The target was the molybdopterin synthase subunit MoaD from Acidiphilium.

Target sequence: MKILYFAWLRERIGHAEDTIDPPDSVTTIGEMTEYLAGLSPAHQRAFANRDAIKTALDQVFAPPETPLGDARELAYFPPFTGG

Starting nanobody, numbered sequentially along the chain: QVQLVESGGGLVQAGGSLKVSCAASGRGFDLLMMAWFRQAPGKEREFVSGINVVGETDYADSVKGRFTISRDNTKNTVSLQMDSLKPEDTAVYYCAASKGVLSTRISVSEVDYWGQGTQVTVSS

Predicted starting complex, target first:
Amino acid sequence: MKILYFAWLRERIGHAEDTIDPPDSVTTIGEMTEYLAGLSPAHQRAFANRDAIKTALDQVFAPPETPLGDARELAYFPPFTGG
Amino acid sequence: QVQLVESGGGLVQAGGSLKVSCAASGRGFDLLMMAWFRQAPGKEREFVSGINVVGETDYADSVKGRFTISRDNTKNTVSLQMDSLKPEDTAVYYCAASKGVLSTRISVSEVDYWGQGTQVTVSS
Repeated sequence: MKILYFAWLRERIGHAEDTIDPPDSVTTIGEMTEYLAGLSPAHQRAFANRDAIKTALDQVFAPPETPLGDARELAYFPPFTGG
Repeated sequence: QVQLVESGGGLVQAGGSLKVSCAASGRGFDLLMMAWFRQAPGKEREFVSGINVVGETDYADSVKGRFTISRDNTKNTVSLQMDSLKPEDTAVYYCAASKGVLSTRISVSEVDYWGQGTQVTVSS
């Protein structure tokens, strides 16, 4: 599964994507977020405030309880607040 | 359901400027990728510009450097500022939205919601 990071998440993590083969225990977006937060100190800091982060599964918005299923990509992005 | 209504079209002389705007009604504008398409007489509808949910943008080569897309999530609007207009920019301009939230460029088949269009006419 490809993991994509956008905006300040990309900057804090230091790269735009990860390729992850999740363990069998990771079945939802929320469980993947917990798994990713443990990958490095940069991931831990980037995911510290999950309420500020939205997710899209195969480019379509999906909340944390959504099963990963057969999805090919999971994207993490903040709300846009620019003018 | 989201409804899109364009405004701001009109007649302008070549070299001039015009701003078209699109107002979205309904919920979830902040979770839509927004785009502008245009269709000149006798031609197919073509992508002009897009802006995704994080504010990243893309432009057709023919308008790059002259057109600027922006969005305002507090007013539920997307706008296209068109500078240095040429007669070949004459078209009906359509507001478009896609549930592909992180895309900056989409095809006609990827559009989920269309506006009815606003005419822009550039005279020489």

All structures and outcomes here were computed, and none was measured.

## Candidate 1

The binder's CDR3 received G100->L and L102->Y. G100 had only grazed target Q59, while L102 lay against target F6 and F77. For this pair, predicted binding was higher, and both mutations were carried forward.

L100 packed against Q59. Y102 contacted target L4, F6, Q59 and A75, with hydrogen bonds to E73 and the Q59 backbone, and binder L31 gained contact with F77. Tyrosine probably suited these strands by offering a ring to nonpolar neighbours and a hydroxyl to an acidic one.

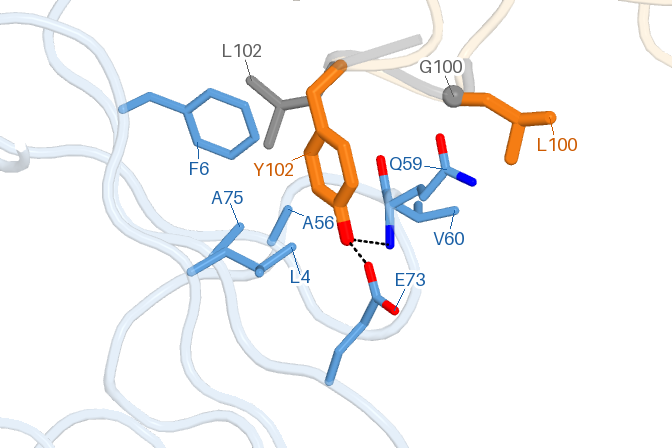
L102->Y and G100->L near target L4, F6, Q59, E73 and A75, with old side chains gray, new ones orange and target residues blue. Throughout, dashed lines are the polar contacts of just the one model drawn; the text counts only contacts that most of the models share.

## Candidate 2

L31->M in CDR1 came with E56->D in CDR2. L31 had touched target K54, F61 and F77, and E56 had formed a salt bridge with target R10. The target was predicted to be bound far worse than by the running best.

No reliable pose emerged. Aspartate's shorter reach or methionine's flexibility may have been responsible.

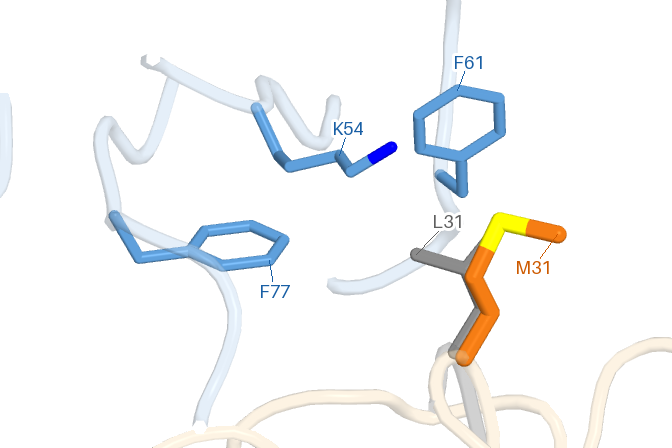
L31->M beside target K54, F61 and F77.

## Candidate 3

L31->I and E56->I changed the same binder contacts, with target K54, F61 and F77 and with R10 respectively. They made predicted binding weaker.

I31 kept K54 and F61 but lost F77, I56 made no lasting contact, and Y102 lost its bond to the Q59 backbone. Removing the charge opposite R10 was a plausible cost, as was the poorer packing at 31.

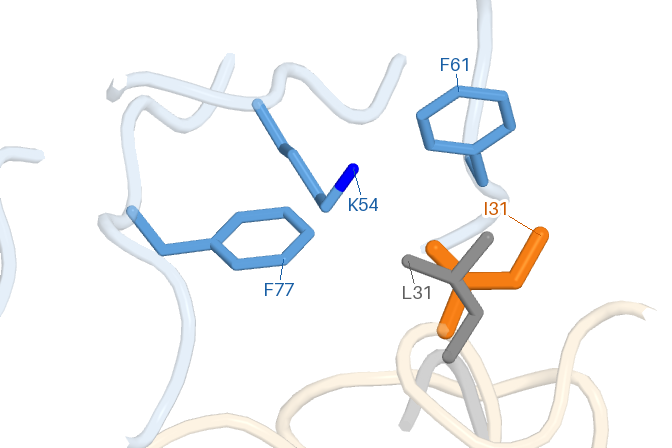
L31->I beside target K54, F61 and F77.

## Candidate 4

K99->T and V101->Q both fell in CDR3. K99 had brushed target Q59 and V60, while V101 had packed on F77 and paired its backbone with that of Q59. For these mutations, computed binding was much lower.

The binder could not be placed with confidence. A long, polar glutamine may have fitted badly beside F77.

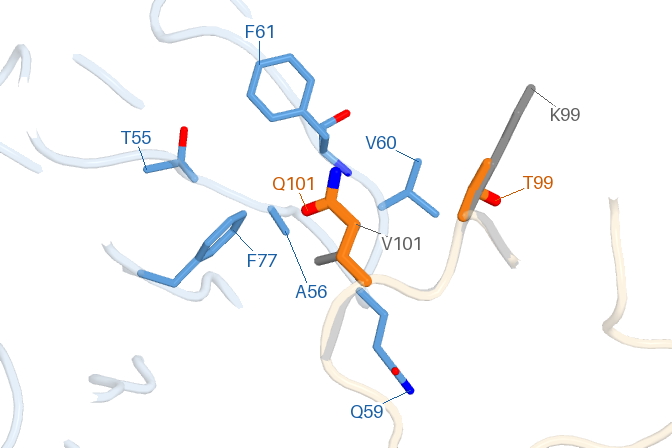
V101->Q and K99->T laid onto the earlier design's pose, near target Q59, V60, F61 and F77.

## Candidate 5

V101->A and Y102->L altered the binder's grip on target Q59 and F77 and the tyrosine's contacts from L4 to E73. The target was expected to be bound far less well than by the running best.

The pose was uncertain. Shrinking both neighbours presumably removed too much packing, along with the hydroxyl.

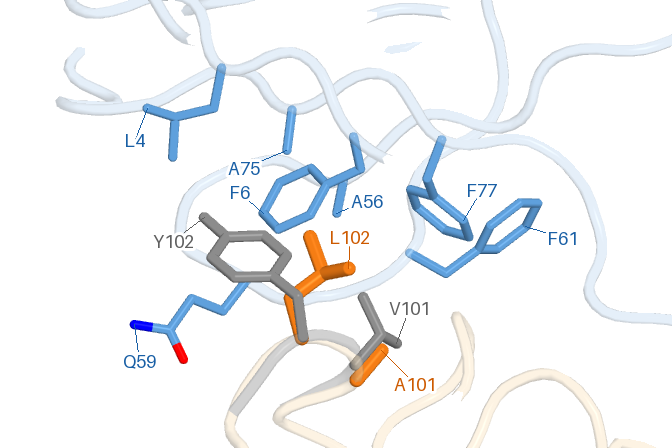
Y102->L and V101->A near target L4, F6, Q59, A75 and F77.

## Candidate 6

G55->L in CDR2 accompanied S103->N in CDR3. G55 had skimmed target F80, and S103 had hydrogen-bonded to Q59. The pair weakened modelled binding.

L55 packed on F80 and N103 kept the hydrogen bond, but binder L31 lost F77. The contacts gave no clear explanation, though replacing glycine may have strained CDR2.

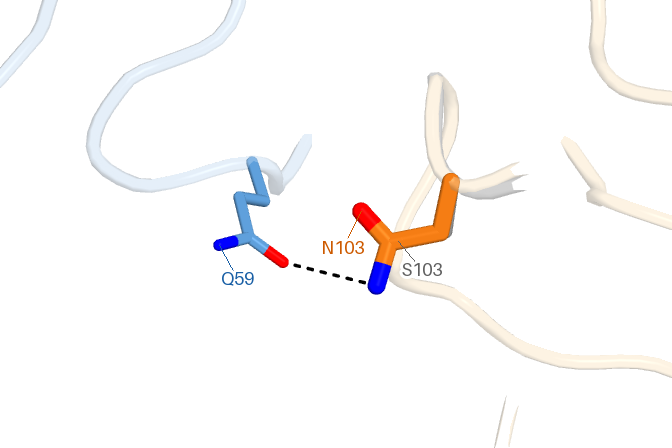
S103->N beside target Q59.

## Candidate 7

V54->T and E56->N changed CDR2, where V54 had rested on target F6 and F77 and E56 had paired with R10. Predicted binding was much lower.

No dependable pose was found. Threonine brought a hydroxyl to an aromatic patch and asparagine removed the charge, and either could have mattered.

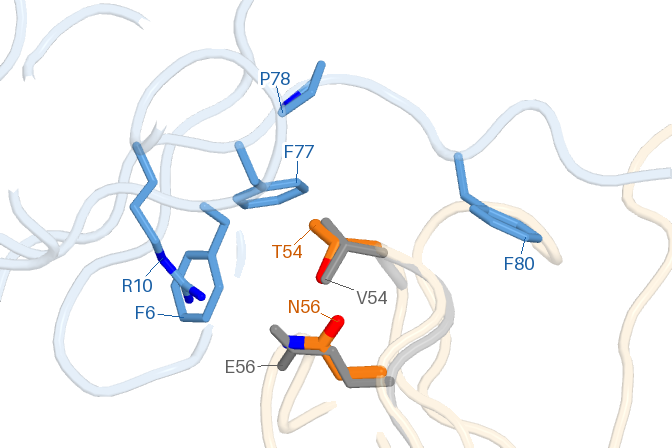
V54->T and E56->N near target F6, R10, F77 and F80.

## Candidate 8

G55->Y replaced the binder's glancing contact with target F80, and Y102->N replaced the ring spanning L4, F6, Q59 and A75. The target was predicted to be held far more poorly than by the running best.

The model gave no trustworthy placement. Asparagine could offer hydrogen bonds, but probably too little reach and nonpolar surface.

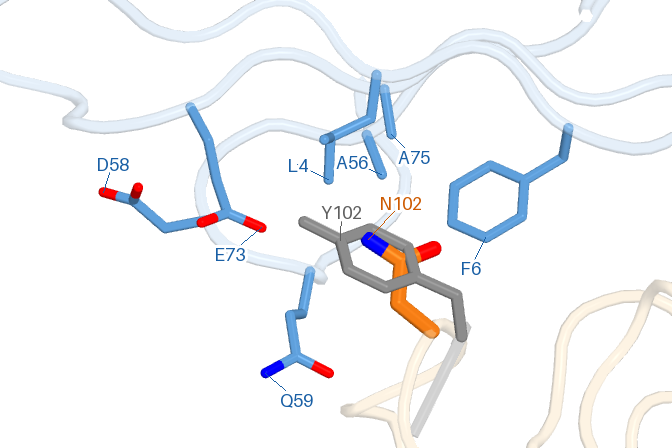
Y102->N laid onto the earlier design's pose, near target L4, F6, Q59, E73 and A75.

## Candidate 9

L100->Y and S103->R changed binder residues that met target Q59, through packing and a hydrogen bond respectively. They made predicted binding much stronger, and this candidate became the running best.

Y100 reached V60 as well as Q59. R103 retained the hydrogen bond, while Y102 lost its bond to the Q59 backbone. These modest changes hardly explained so large a gain. Arginine may have benefited from the nearby acidic target D58, although no salt bridge appeared.

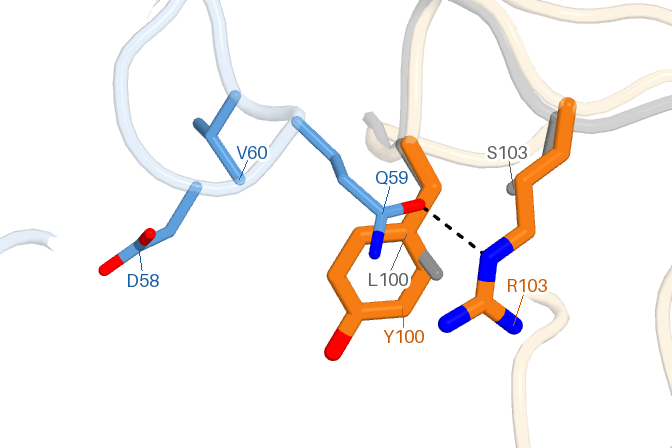
L100->Y and S103->R near target D58, Q59 and V60.

## Candidate 10

L31->W changed the binder's contact with target K54, F61 and F77, and Y102->S removed the ring that reached across F6 toward E73. For this pair, expected binding was far lower.

The pose was unresolved. Tryptophan may have crowded its site, while serine probably left a gap.

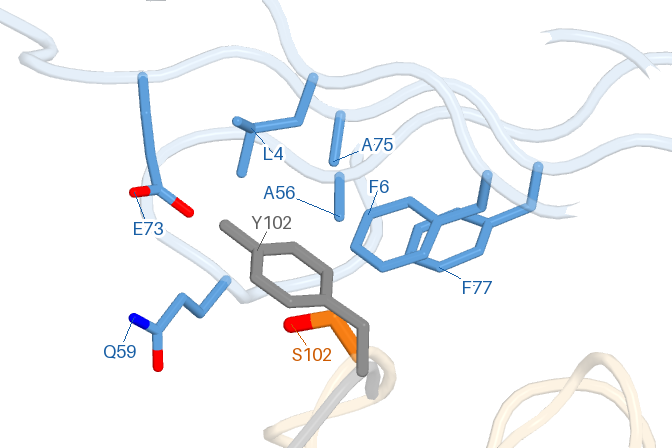
Y102->S near target L4, F6, Q59, E73 and A75.

## Candidate 11

Y100->N and Y102->R replaced the binder tyrosines lying against target Q59 and V60 and against L4, F6, Q59 and A75. The target was predicted to be bound much worse than by the running best.

No convincing pose resulted. Arginine might have paired with target E73, but its charge likely suited the nonpolar surroundings poorly.

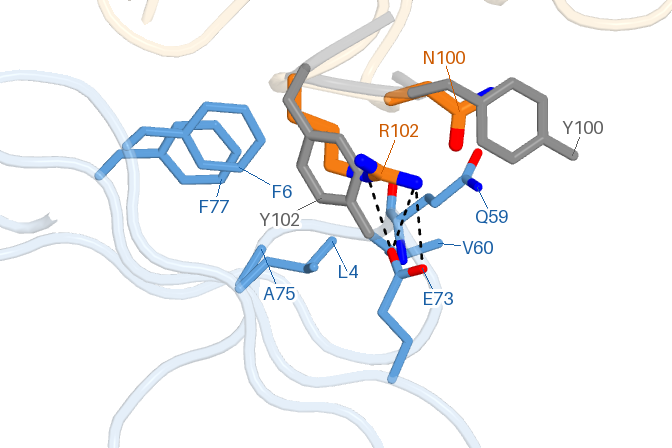
Y102->R and Y100->N near target L4, F6, Q59, V60 and E73.

## Candidate 12

V54->W came with Y100->L. Binder V54 had packed on target F6 and F77, and Y100 on Q59 and V60. The mutations made computed binding far weaker.

W54 still touched both rings, L100 kept only Q59, and the binder's framework N73 gained contact with F80. Leucine at 100 had been tolerated earlier, so tryptophan's bulk was the likelier cause.

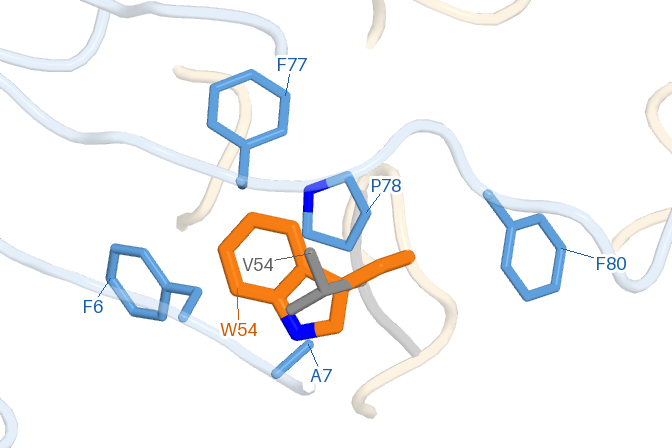
V54->W near target F6, F77, P78 and F80.

## Candidate 13

V54->I and V101->P replaced the binder valines touching target F77. V54 had also met F6, and V101 had bonded to the Q59 backbone. Predicted binding was much lower.

The binder had no reliable placement. Proline lacks an amide hydrogen and restricts the backbone, which may have disrupted the pairing with Q59.

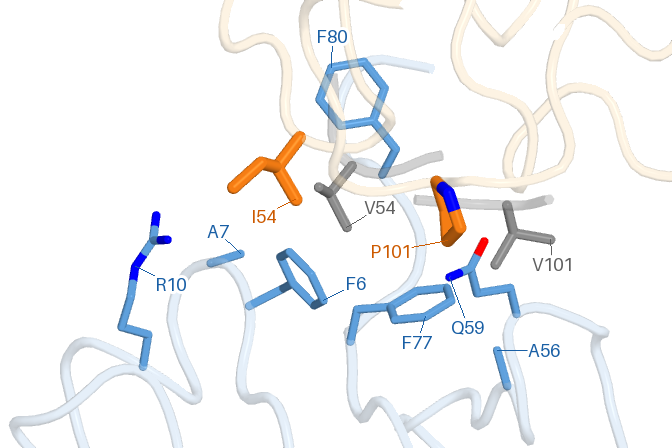
V54->I and V101->P near target F6, Q59 and F77.

## Candidate 14

Y100->L was combined with I106->V in CDR3. Y100 had covered target Q59 and V60, whereas I106 had no persistent target contact. The target was predicted to be bound better than by the running best, and both mutations were kept.

L100 touched Q59 alone, and V106 stayed clear of the target. Contacts did not account for the gain, which might have come from the loop's shape. The result suggested that the tyrosine was dispensable and that R103 had mattered more in candidate 9.

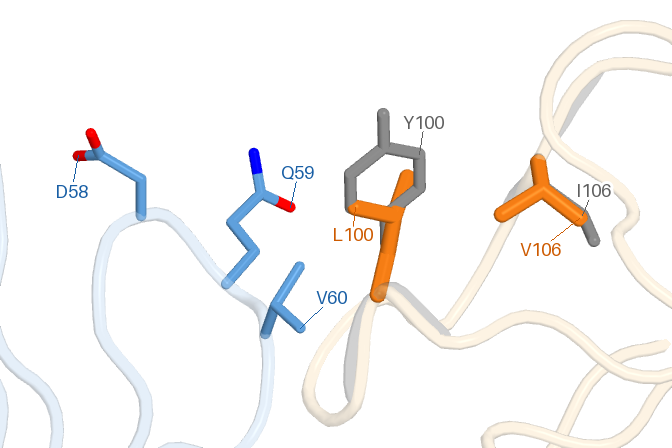
Y100->L and I106->V, with target D58, Q59 and V60.

## Candidate 15

D30->E in CDR1 accompanied E56->F. Binder D30 had grazed target K54, and E56 had held the salt bridge to R10. The pair made modelled binding much weaker.

E30 touched target P79, and F56 only brushed F6. Binder V53 gained a backbone bond with F80 and V54 met P78, but R103 lost its bond to Q59. The binder seemed to have shifted, perhaps for want of the salt bridge.

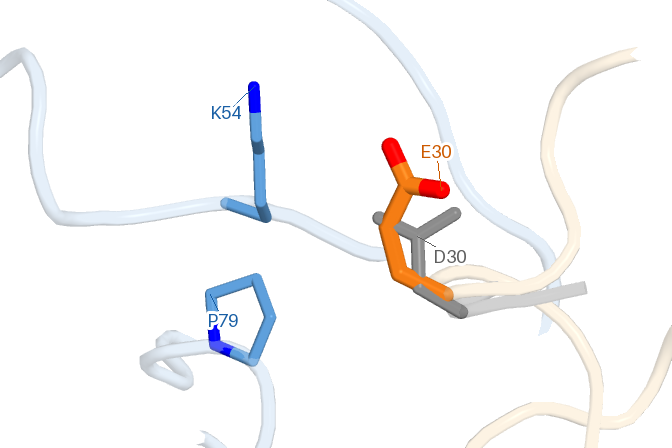
D30->E near target K54 and P79.

## Candidate 16

V101->T and R103->S changed CDR3. V101 had packed on target F77 and paired with the Q59 backbone, while R103 by now both packed against Q59 and hydrogen-bonded to it. Predicted binding was lower.

T101 kept valine's contacts, adding F61 and a further bond to the Q59 backbone. S103 kept the hydrogen bond but lost the packing. Arginine's loss, or burial of threonine's hydroxyl, may have outweighed the additions.

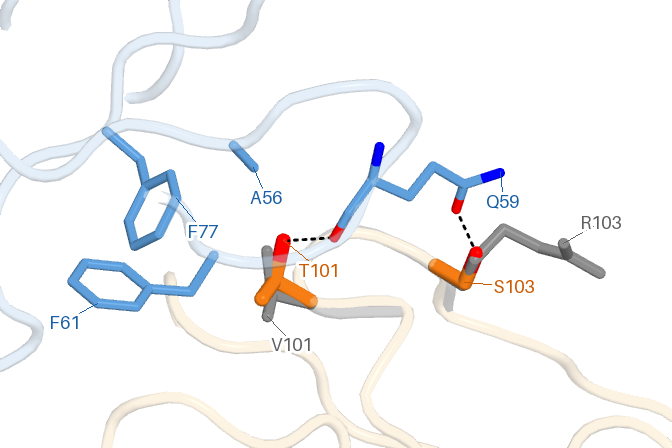
V101->T and R103->S near target Q59, F61 and F77.

## Candidate 17

Y102->T and R103->Q replaced the binder's ring against target L4, F6, Q59 and A75 and its arginine against Q59. The target was expected to be bound far worse than by the running best.

Q103 preserved both kinds of contact with Q59, but T102 touched only F6. The lost tyrosine packing and E73 bond were the likelier cause, though the lost charge may have contributed.

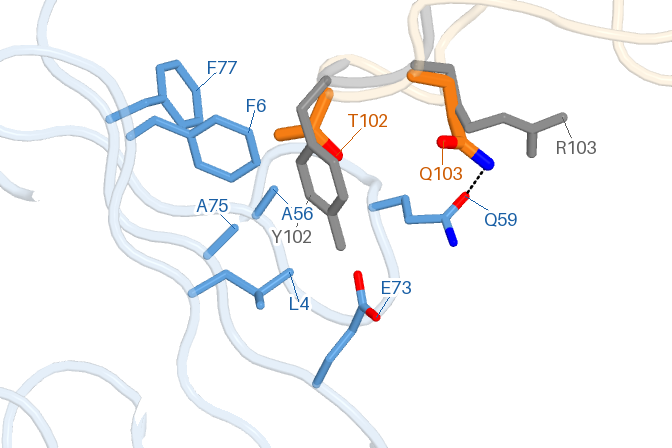
Y102->T and R103->Q near target L4, F6, Q59, E73 and A75.

## Candidate 18

V54->L and Y102->L changed binder residues that shared target F6. V54 had also touched F77, and Y102 had extended to L4, Q59, A75 and E73. They made predicted binding far weaker.

Both leucines packed on F6 and F77, while binder L31 lost F77 and L100 lost Q59. Nonpolar bulk alone apparently could not replace tyrosine's reach and hydroxyl, although L54 may also have disturbed the fit.

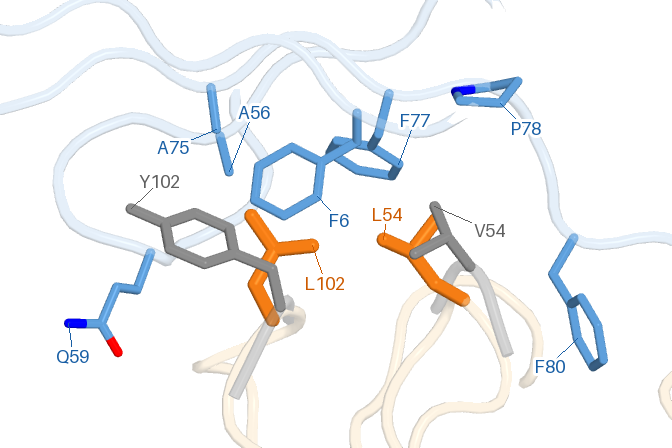
Y102->L and V54->L near target F6, Q59, A75 and F77.

## Candidate 19

L100->Y changed the binder residue packed on target Q59, and Y102->Q removed the ring lying over L4, F6 and A75. For this pair, computed binding was much lower.

No credible pose emerged. Y100 had been tolerated before, which pointed to glutamine as a poor substitute for the ring at 102.

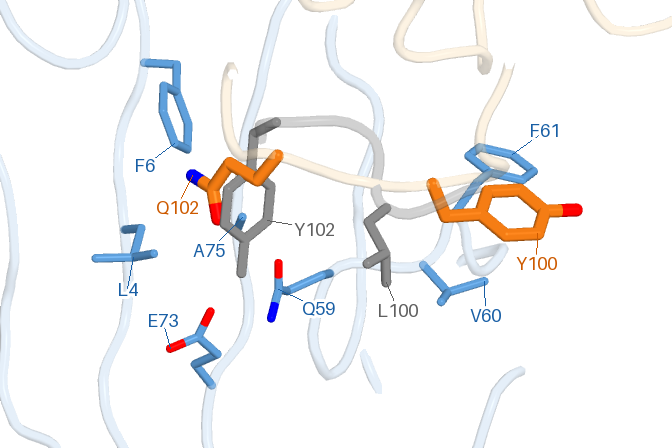
Y102->Q and L100->Y laid onto the earlier design's pose, near target L4, F6, Q59, V60 and E73.

## The overall best

Candidate 14 finished as the best, carrying G100->L, L102->Y, S103->R and I106->V. Its predicted binding was far stronger than the starting nanobody's, and its interface was modelled with confidence.

Final sequence: QVQLVESGGGLVQAGGSLKVSCAASGRGFDLLMMAWFRQAPGKEREFVSGINVVGETDYADSVKGRFTISRDNTKNTVSLQMDSLKPEDTAVYYCAASKLVYRTRVSVSEVDYWGQGTQVTVSS

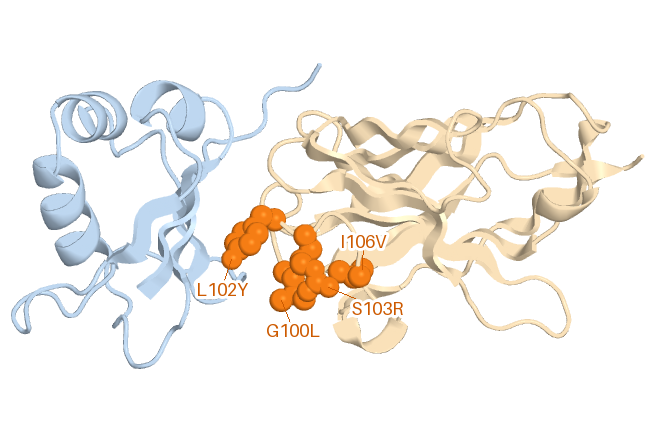
The final complex, with the target pale blue, the binder pale orange and the side chains that differ from the start as orange spheres.

## What the target wants from a binder

The predictions favored a CDR3 built around target Q59 and the neighbouring strands. The clearest preference was tyrosine at binder 102, with its ring on L4, F6, Q59 and A75 and a hydrogen bond to E73. Beside it they favored compact, nonpolar V101 for backbone pairing with Q59 and packing on F77, leucine or tyrosine at 100, and long, positively charged R103.

Elsewhere they favored aliphatic side chains against the target's phenylalanines: L31 on F61 and F77, V53 on F77, and V54 on F6 and F77. Glutamate at 56 supplied the salt bridge to R10. Framework R71 and N73 met target F80, but were never varied.

The predictions argued against replacing Y102, shortening or neutralizing E56, enlarging V54 or G55, swapping L31, or putting polar residues, alanine or proline at 101. Added contacts alone did not ensure better predicted binding. Because every candidate carried paired mutations, each single-position preference remained an inference.